# Mutating a nanobody against a DUF3850 domain-containing protein

The target is a DUF3850 domain-containing protein from unclassified Caudoviricetes: MLTLNIKEKYLLPILDGDKTFEIREKRDRNFHVGQYICLKHTASEVVNHKNVIINTMLIIKIKYITNYAQKPDYVVFSFDKVGDVMTELEEIKHD

The starting nanobody, numbered sequentially along its chain, is: QVQLVESGGGLVQAGGSLRLSCAASGFTLRLFSTYWYRQAPGKEREWVAAIESLGGSTRYADSVKGRFTISRDNAKNTVYLQMNSLKPEDTAVYYCNVKALRFGKPPEDYWGQGTQVTVSA

Backbone model:
């Protein structure tokens, strides 16, 4: 499953239901209808006096995709949210 | 240390209102989904409401929909449960809960100590 990093300010409207699309540079990826993608926002935080990585993850499923009127190599796709947003704690390794 | 502390419970007449608070320390509450549960004497703990991490999408049990509102104040690191049109059936200990996945480990649950809500007829 492809993971795409997303900044909080772009993830918030998706969580609120106002935004149901993403604009991405395709690069060497293959975006297609029906594809499941993990949108991941990552932050550092102190929990129980330890530095940890906090991953906020949302699974989406692509519904429609177009490159109409976009810069070269950019696509716009719409999606459905799949399940609830999840929060994962990841310990930071020092080595 | 991670702590959740509920407050705002008490005795109230049927039809009245209360606002419960869940104050968090030792972590940033906004980064986690937060849940309210309740447990009446002799009954299983039941889910009441949820507020989603980061955003603020809310969900409610059918028994409280339209009467209760969950909200979050990120500046105070606190989640609230506004309870309106209270009924004797709402009498319970109310608990705040945060759930987190752990990379390569079992999930964690964090619970508060609870606050008593008593609704008199």
């Amino acid at each position: 499953m492809l993971t795409l990093n997303i900044k909080e300010k772009y993830l918030l409207p998706i969580l609120d239901g106002d935004k149901t699309f993403e604009i991405r540079e395709k690069r060497d990826r293959n975006f297609h209808v029906g594809q499941y993608i993990c949108l991941k926002h990552t932050a550092s935080e102190v929990v129980n006096h330890k530095n940890v990585i906090i991953n906020t993850m949302l699974i989406i499923k692509i519904k429609y995709i177009t490159n109409y009127a976009q810069k070269p190599d950019y696509v716009v796709f719409s999606f459905d949210k799949v399940g609830d947003v999840m929060t994962e704690l990841e310990e930071i390794k020092h080595d | 240390q991670v702590q959740l502390v509920e407050s705002g419970g008490g005795l109230v007449q049927a039809g009245g209102s209360l606002r419960l608070s869940c104050a968090a320390s030792g972590f940033t509450l906004r980064l986690f989904s937060t849940y309210w549960y309740r447990q009446a004497p002799g009954k299983e703990r039941e889910w009441v409401a949820a507020i989603e991490s980061l955003g603020g999408s809310t969900r409610y049990a059918d028994s409280v929909k339209g009467r209760f509102t969950i909200s979050r104040d990120n500046a105070k690191n606190t989640v609230y449960l506004q309870m309106n049109s209270l009924k004797p059936e709402d009498t319970a200990v109310y608990y705040c809960n945060v759930k987190a996945l752990r990379f390569g480990k079992p999930p964690e649950d964090y619970w508060g100590q609870g606050t008593q809500v008593t609704v008199s007829a």

All structures and binding effects described here are computed, and none has been measured.

1. The first variant changes the binder's Ser53 to Met in CDR2 and Ala100 to Phe in CDR3. Ser53 only grazes the target's Leu15, Thr56, Val85 and Thr87, while Ala100 rests on its Leu89. The predicted effect on binding is strongly detrimental, and the starting design stays. No reliable bound arrangement emerges. Both side chains grow, so crowding is plausible, but neither can be singled out.

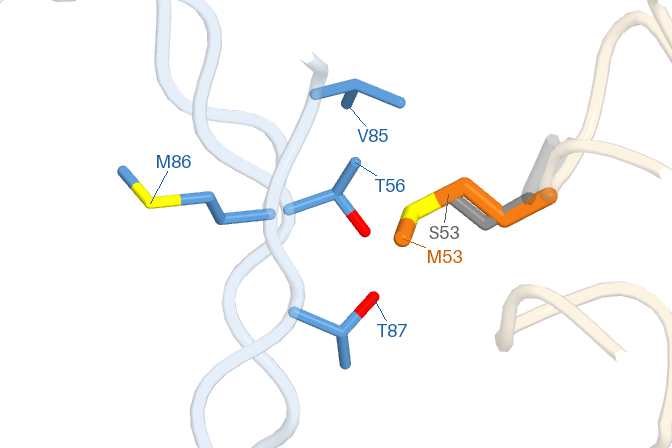
Ser53 to Met, with the old side chain gray, the new one orange, and the target's Thr56, Val85, Met86 and Thr87 blue. Here and below, any dashes link polar atoms that lie close in one sampled model; a bond that most other predictions lack is treated as absent in the text.

2. Next, CDR1's Gly26, which lightly brushes the target's Val46, Val47 and Asn48, becomes Phe. Incorporating this mutation is predicted to boost affinity, making this the best design so far. Phe26 lies against the target's His49 and forms a backbone-to-backbone hydrogen bond with Asn48. The ring probably supplies contact surface that glycine lacks and steadies the backbone.

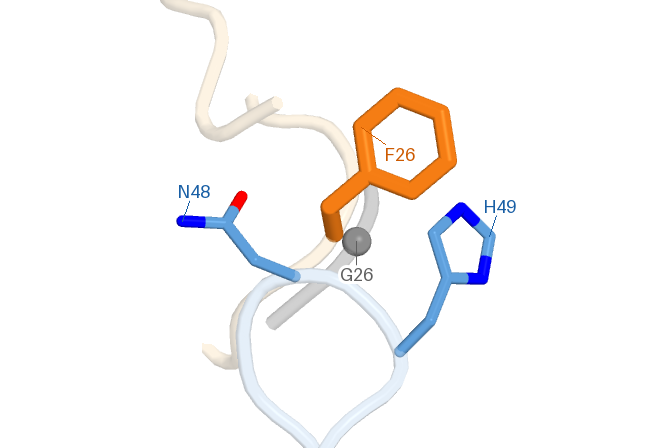
Gly26 to Phe, with the target's Asn48 and His49.

3. This variant combines Glu52 to Leu, Ser53 to Pro and Ala100 to Phe. Glu52 touches the target's Val85 but sits near the like-charged Asp84; Ser53 makes only glancing contacts, and Ala100 meets the target's Leu89. The computed binding call is a large gain, and all three are carried forward. Leu52 covers the target's Asp84 and Val85, Pro53 meets Val85, and Phe100 spans Val47 and Leu89. The binder's Phe32 also reaches the target's Ile54, although the binder's Leu101 loses several contacts. Less repulsion and more hydrophobic burial are likely reasons, with individual shares unresolved. Since Phe100 is accommodated here, Met53 becomes the likelier problem in variant 1.

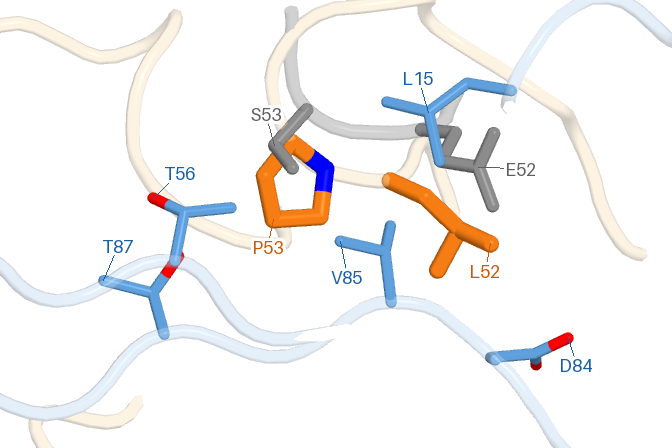
Ser53 to Pro and Glu52 to Leu, with the target's Leu15, Thr56, Asp84, Val85 and Thr87.

4. In CDR1, Arg30 to Gln accompanies Phe32 to Arg. Arg30 forms a salt bridge with the target's Glu8, and Phe32 sits against its Ile54, Thr87 and Leu89. The modelled effect is very unfavorable, so variant 3 stays. The complex can no longer be placed with confidence. Losing a charge pair or putting a charge on a largely hydrophobic patch could each be responsible.

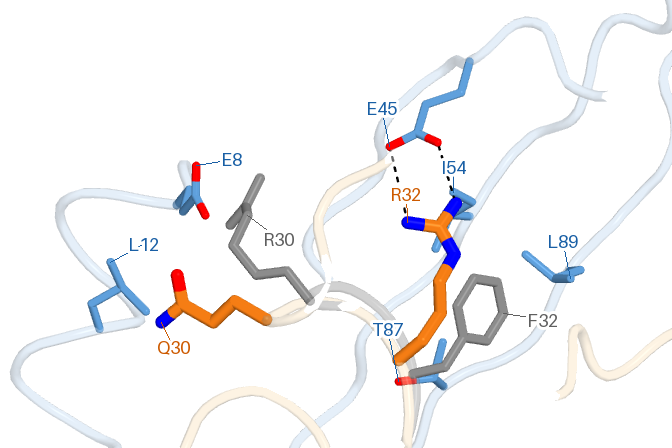
Phe32 to Arg and Arg30 to Gln, with the target's Glu8, Leu12, Glu45, Ile54, Thr87 and Leu89.

5. Here Leu52 to Phe joins two CDR3 mutations, Arg102 to Met and Tyr110 to Asp. On the target, Leu52 contacts Asp84 and Val85, Arg102 contacts Leu89, and Tyr110 skims Asn48. Incorporating these is expected to reduce affinity sharply, and they are dropped. Phe52 keeps only Asp84, Met102 retains Leu89, and Asp110 finds no lasting partner. The binder's Leu101 regains the target's Glu88, but Phe100 loses the target's Val47. Weaker coverage of the two valines may matter, though no mutation is isolated.

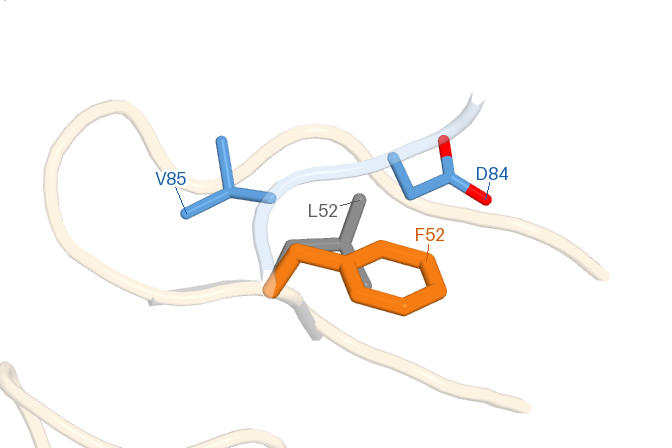
Leu52 to Phe, with the target's Asp84 and Val85.

6. The binder's Leu52, lying across the target's Asp84 and Val85, now becomes Ile. The predicted call is a loss, and Leu stays. Ile52 touches Asp84 but misses Val85. These side chains are equal in size and similarly hydrophobic, so shape is the likely cause: isoleucine branches closer to the backbone.

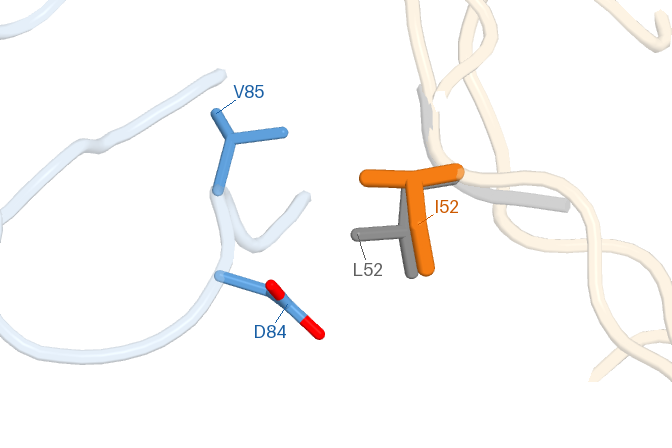
Leu52 to Ile, with the target's Asp84 and Val85.

7. This variant carries Leu54 to Asn, Arg59 to His and Phe103 to Ala. In CDR2, Leu54 nestles against the target's Glu8, Leu15 and Thr56, and Arg59 forms a salt bridge with its Asp84. CDR3's Phe103 hardly reaches the target's Glu88. The computed effect is severely detrimental, and none is kept. With no dependable complex to inspect, the polar replacement for Leu54 and the shorter, mostly neutral replacement for Arg59 are both suspects.

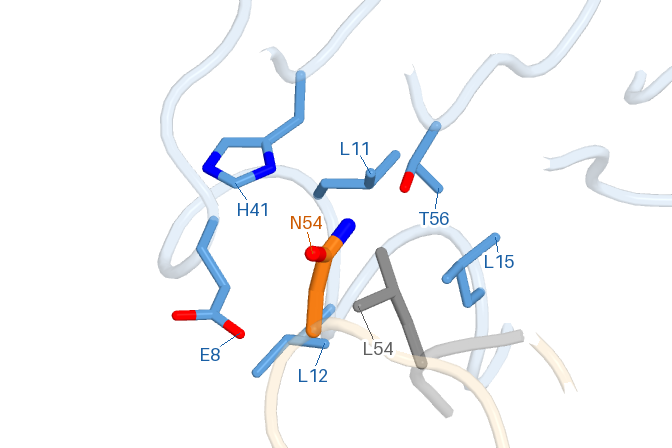
Leu54 to Asn, with the target's Glu8, Leu11, Leu12, Leu15, His41 and Thr56.

8. Phe26 to Ile comes with Pro53 to Leu and Tyr110 to Phe. Phe26 engages the target's Asn48 and His49, Pro53 its Val85, and Tyr110 just brushes its Asn48. Incorporating the set is predicted to reduce affinity greatly, so variant 3 remains. The binding arrangement becomes uncertain. Leu53, like Met53 earlier, may be too bulky, but losing the ring at 26 could also contribute.

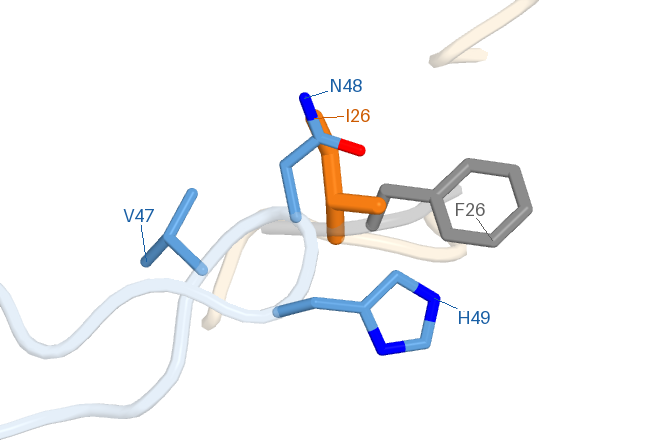
Phe26 to Ile, with the target's Val47, Asn48 and His49.

9. CDR2's Gly55, in faint contact with the target's Leu12 and Leu15, becomes Ala. The modelled call is essentially no change, and the mutation is set aside. The new methyl group settles against Leu15, a suitable hydrophobic partner, but apparently adds too little alone.

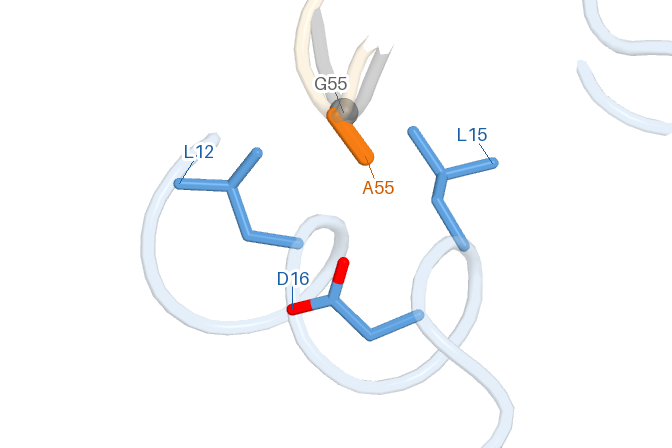
Gly55 to Ala, with the target's Leu12, Leu15 and Asp16.

10. The mutation here is Phe32 to Tyr, where the binder's ring meets the target's Ile54, Thr87 and Leu89. The predicted effect is about neutral, leaving variant 3 in place. Tyr32 keeps those contacts and both touches and hydrogen-bonds to the target's Glu45. The binder's Thr28 gains a backbone hydrogen bond to Glu45 too, while its Leu54 slips off the target's Leu15. These changes may roughly cancel.

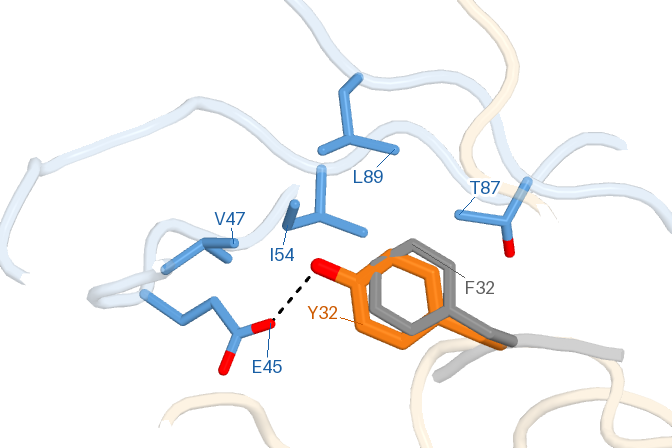
Phe32 to Tyr, with the target's Glu45, Val47, Ile54, Thr87 and Leu89.

11. Gly55 to Leu is paired with Arg59 to Gly. Gly55 lies at the edge of the target's Leu12 and Leu15, and Arg59 pairs with its Asp84. Incorporating both is expected to cut affinity steeply, and neither is retained. No trustworthy complex results. Leucine may overfill a space that accepts alanine, and, as in variant 7, the Arg59 salt bridge is removed; the two explanations cannot be separated.

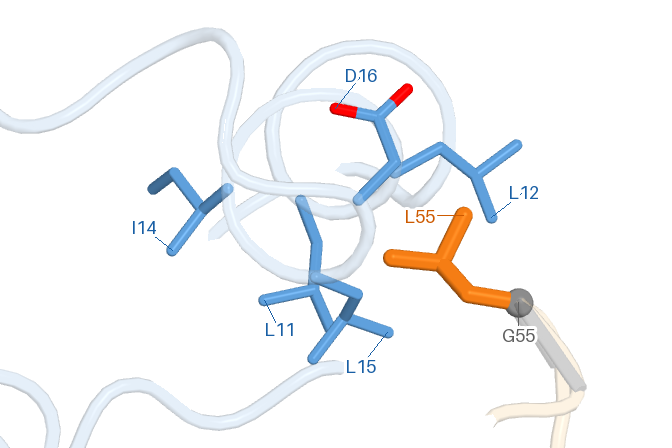
Gly55 to Leu, laid onto the earlier design's pose, with the target's Leu11, Leu12, Ile14, Leu15 and Asp16.

12. This variant makes Phe26 to Ser, Phe32 to Tyr and Phe100 to Leu. On the target, Phe26 meets Asn48 and His49, Phe32 meets Ile54, Thr87 and Leu89, and Phe100 meets Val47 and Leu89. The computed call is a large loss, so the set is discarded. The binder has no convincing placement. Tyr32 is tolerated alone, which points toward losing the rings at 26, 100 or both.

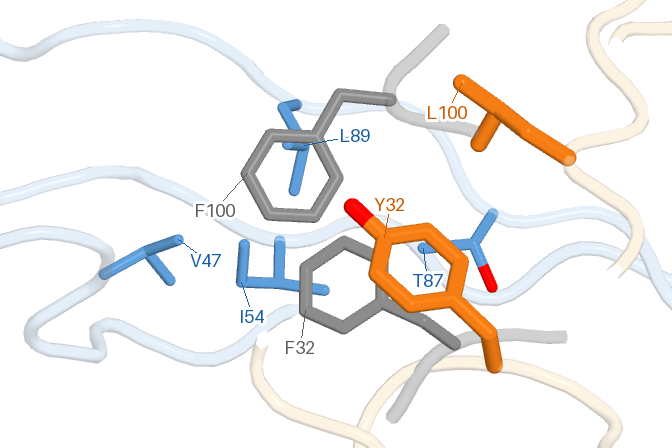
Phe32 to Tyr and Phe100 to Leu, with the target's Val47, Ile54, Thr87 and Leu89.

13. The binder's Phe100, bridging the target's Val47 and Leu89, becomes Arg. The predicted effect is strongly unfavorable, and Phe stays. Arg100 holds Leu89 but lets go of Val47. The binder's Leu101 and Phe103 pick up the target's Glu88, and Phe103 adds a backbone hydrogen bond with Leu89, without compensating. A flexible, charged side chain probably covers this hydrophobic pair poorly.

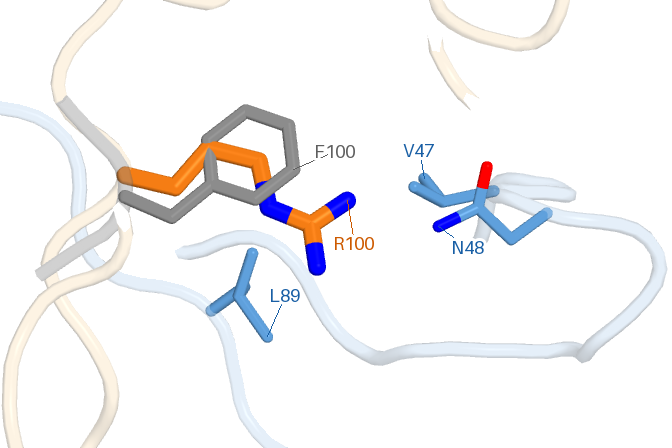
Phe100 to Arg, with the target's Val47, Asn48 and Leu89.

14. Now come Phe26 to Tyr, Arg30 to Lys and Tyr110 to Thr. Phe26 contacts the target's Asn48 and His49, Arg30 pairs with its Glu8, and Tyr110 grazes its Asn48. Incorporating these is predicted to leave affinity much the same, and variant 3 stands. Tyr26 and Lys30 preserve the old interactions, while Thr110 makes no steady contact. The binder's Gln1 gains a backbone hydrogen bond to Asn48, and Phe100 loses the target's Val47. Keeping the ring and the positive charge likely explains the tolerance.

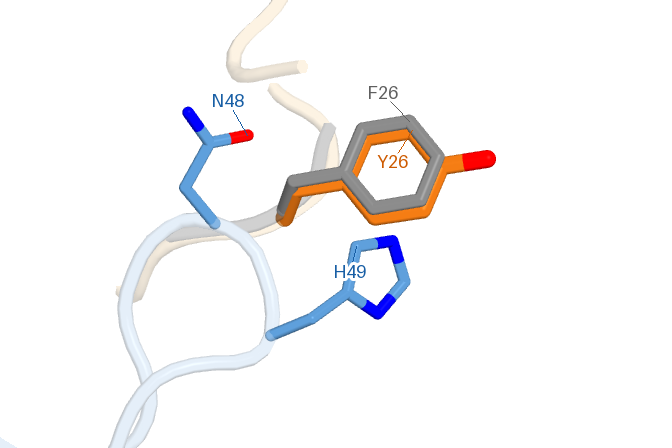
Phe26 to Tyr, with the target's Asn48 and His49.

15. Leu52 to Glu restores the binder's original residue beside the target's Asp84 and Val85, both of which Leu52 touches. The modelled call is a large loss, and Leu is retained. Glu52 puts a negative charge near Asp84 and loses the Val85 contact. Repulsion and lost burial probably both count, supporting a real role for Leu52 in variant 3.

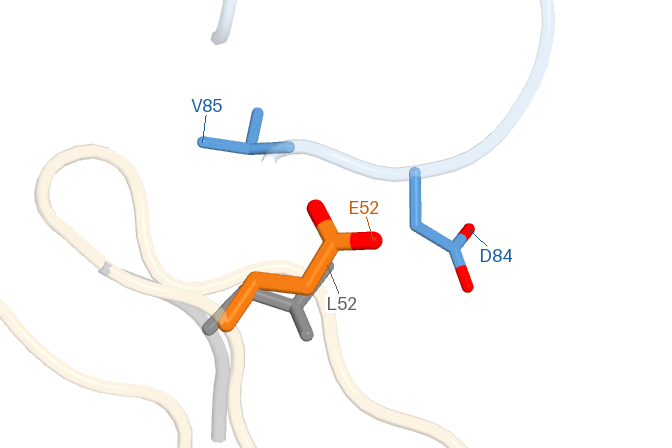
Leu52 to Glu, with the target's Asp84 and Val85.

16. This variant joins Phe32 to Tyr with Gly55 to Ala. Phe32 rests on the target's Ile54, Thr87 and Leu89, and Gly55 skims its Leu12 and Leu15. The predicted effect is favorable, and both are kept. Tyr32 trades Ile54 for contact and a hydrogen bond with the target's Glu45, and Ala55 meets Leu15. The binder's Thr28 gains a backbone hydrogen bond to Glu45, while Val2 loses its packing against the target's Asn48. Each mutation is neutral alone. Leu54 keeps its Leu15 contact this time, so Ala55 may steady CDR2 enough for Tyr32 to pay off.

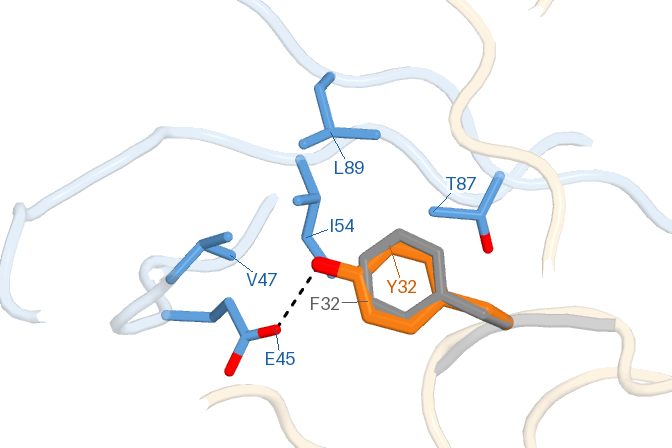
Phe32 to Tyr, with the target's Glu45, Val47, Ile54, Thr87 and Leu89.

Variant 16 is the best design overall, with a confidently modelled interface and far better predicted binding than the start. It carries Gly26 to Phe, Phe32 to Tyr, Glu52 to Leu, Ser53 to Pro, Gly55 to Ala and Ala100 to Phe: QVQLVESGGGLVQAGGSLRLSCAASFFTLRLYSTYWYRQAPGKEREWVAAILPLAGSTRYADSVKGRFTISRDNAKNTVYLQMNSLKPEDTAVYYCNVKFLRFGKPPEDYWGQGTQVTVSA

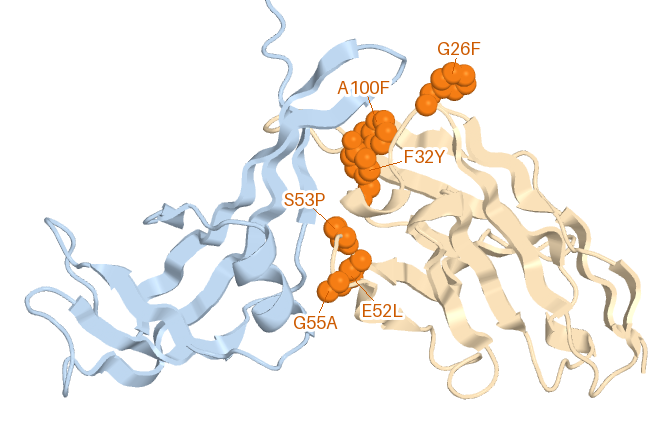
The final complex, with the target pale blue, the binder pale orange, and side chains that differ from the start as orange spheres.

The predictions favor a binder that covers this target's hydrophobic patches with well-fitted side chains. The clearest preferences are Phe100 across the target's Val47 and Leu89, Leu52 over its Asp84 and Val85, and an aromatic residue at 26 against its His49. Tyr32, bonding to the target's Glu45, is favored together with Ala55 on its Leu15. Pro53 and Leu54 complete the CDR2 surface, and the binder's Leu31 and Leu101 add packing and backbone hydrogen bonds to the target's Thr87 and Leu89, respectively. Positive residues at 30 and 59, facing the target's Glu8 and Asp84, appear worth keeping, though neither is tested alone.

The predictions disfavor Glu or Ile at binder position 52 and Arg at 100. Less certainly, because these come only in combination, they disfavor bulky residues at 53 or 55, Arg at 32, Asn at 54, and loss of the ring at 26.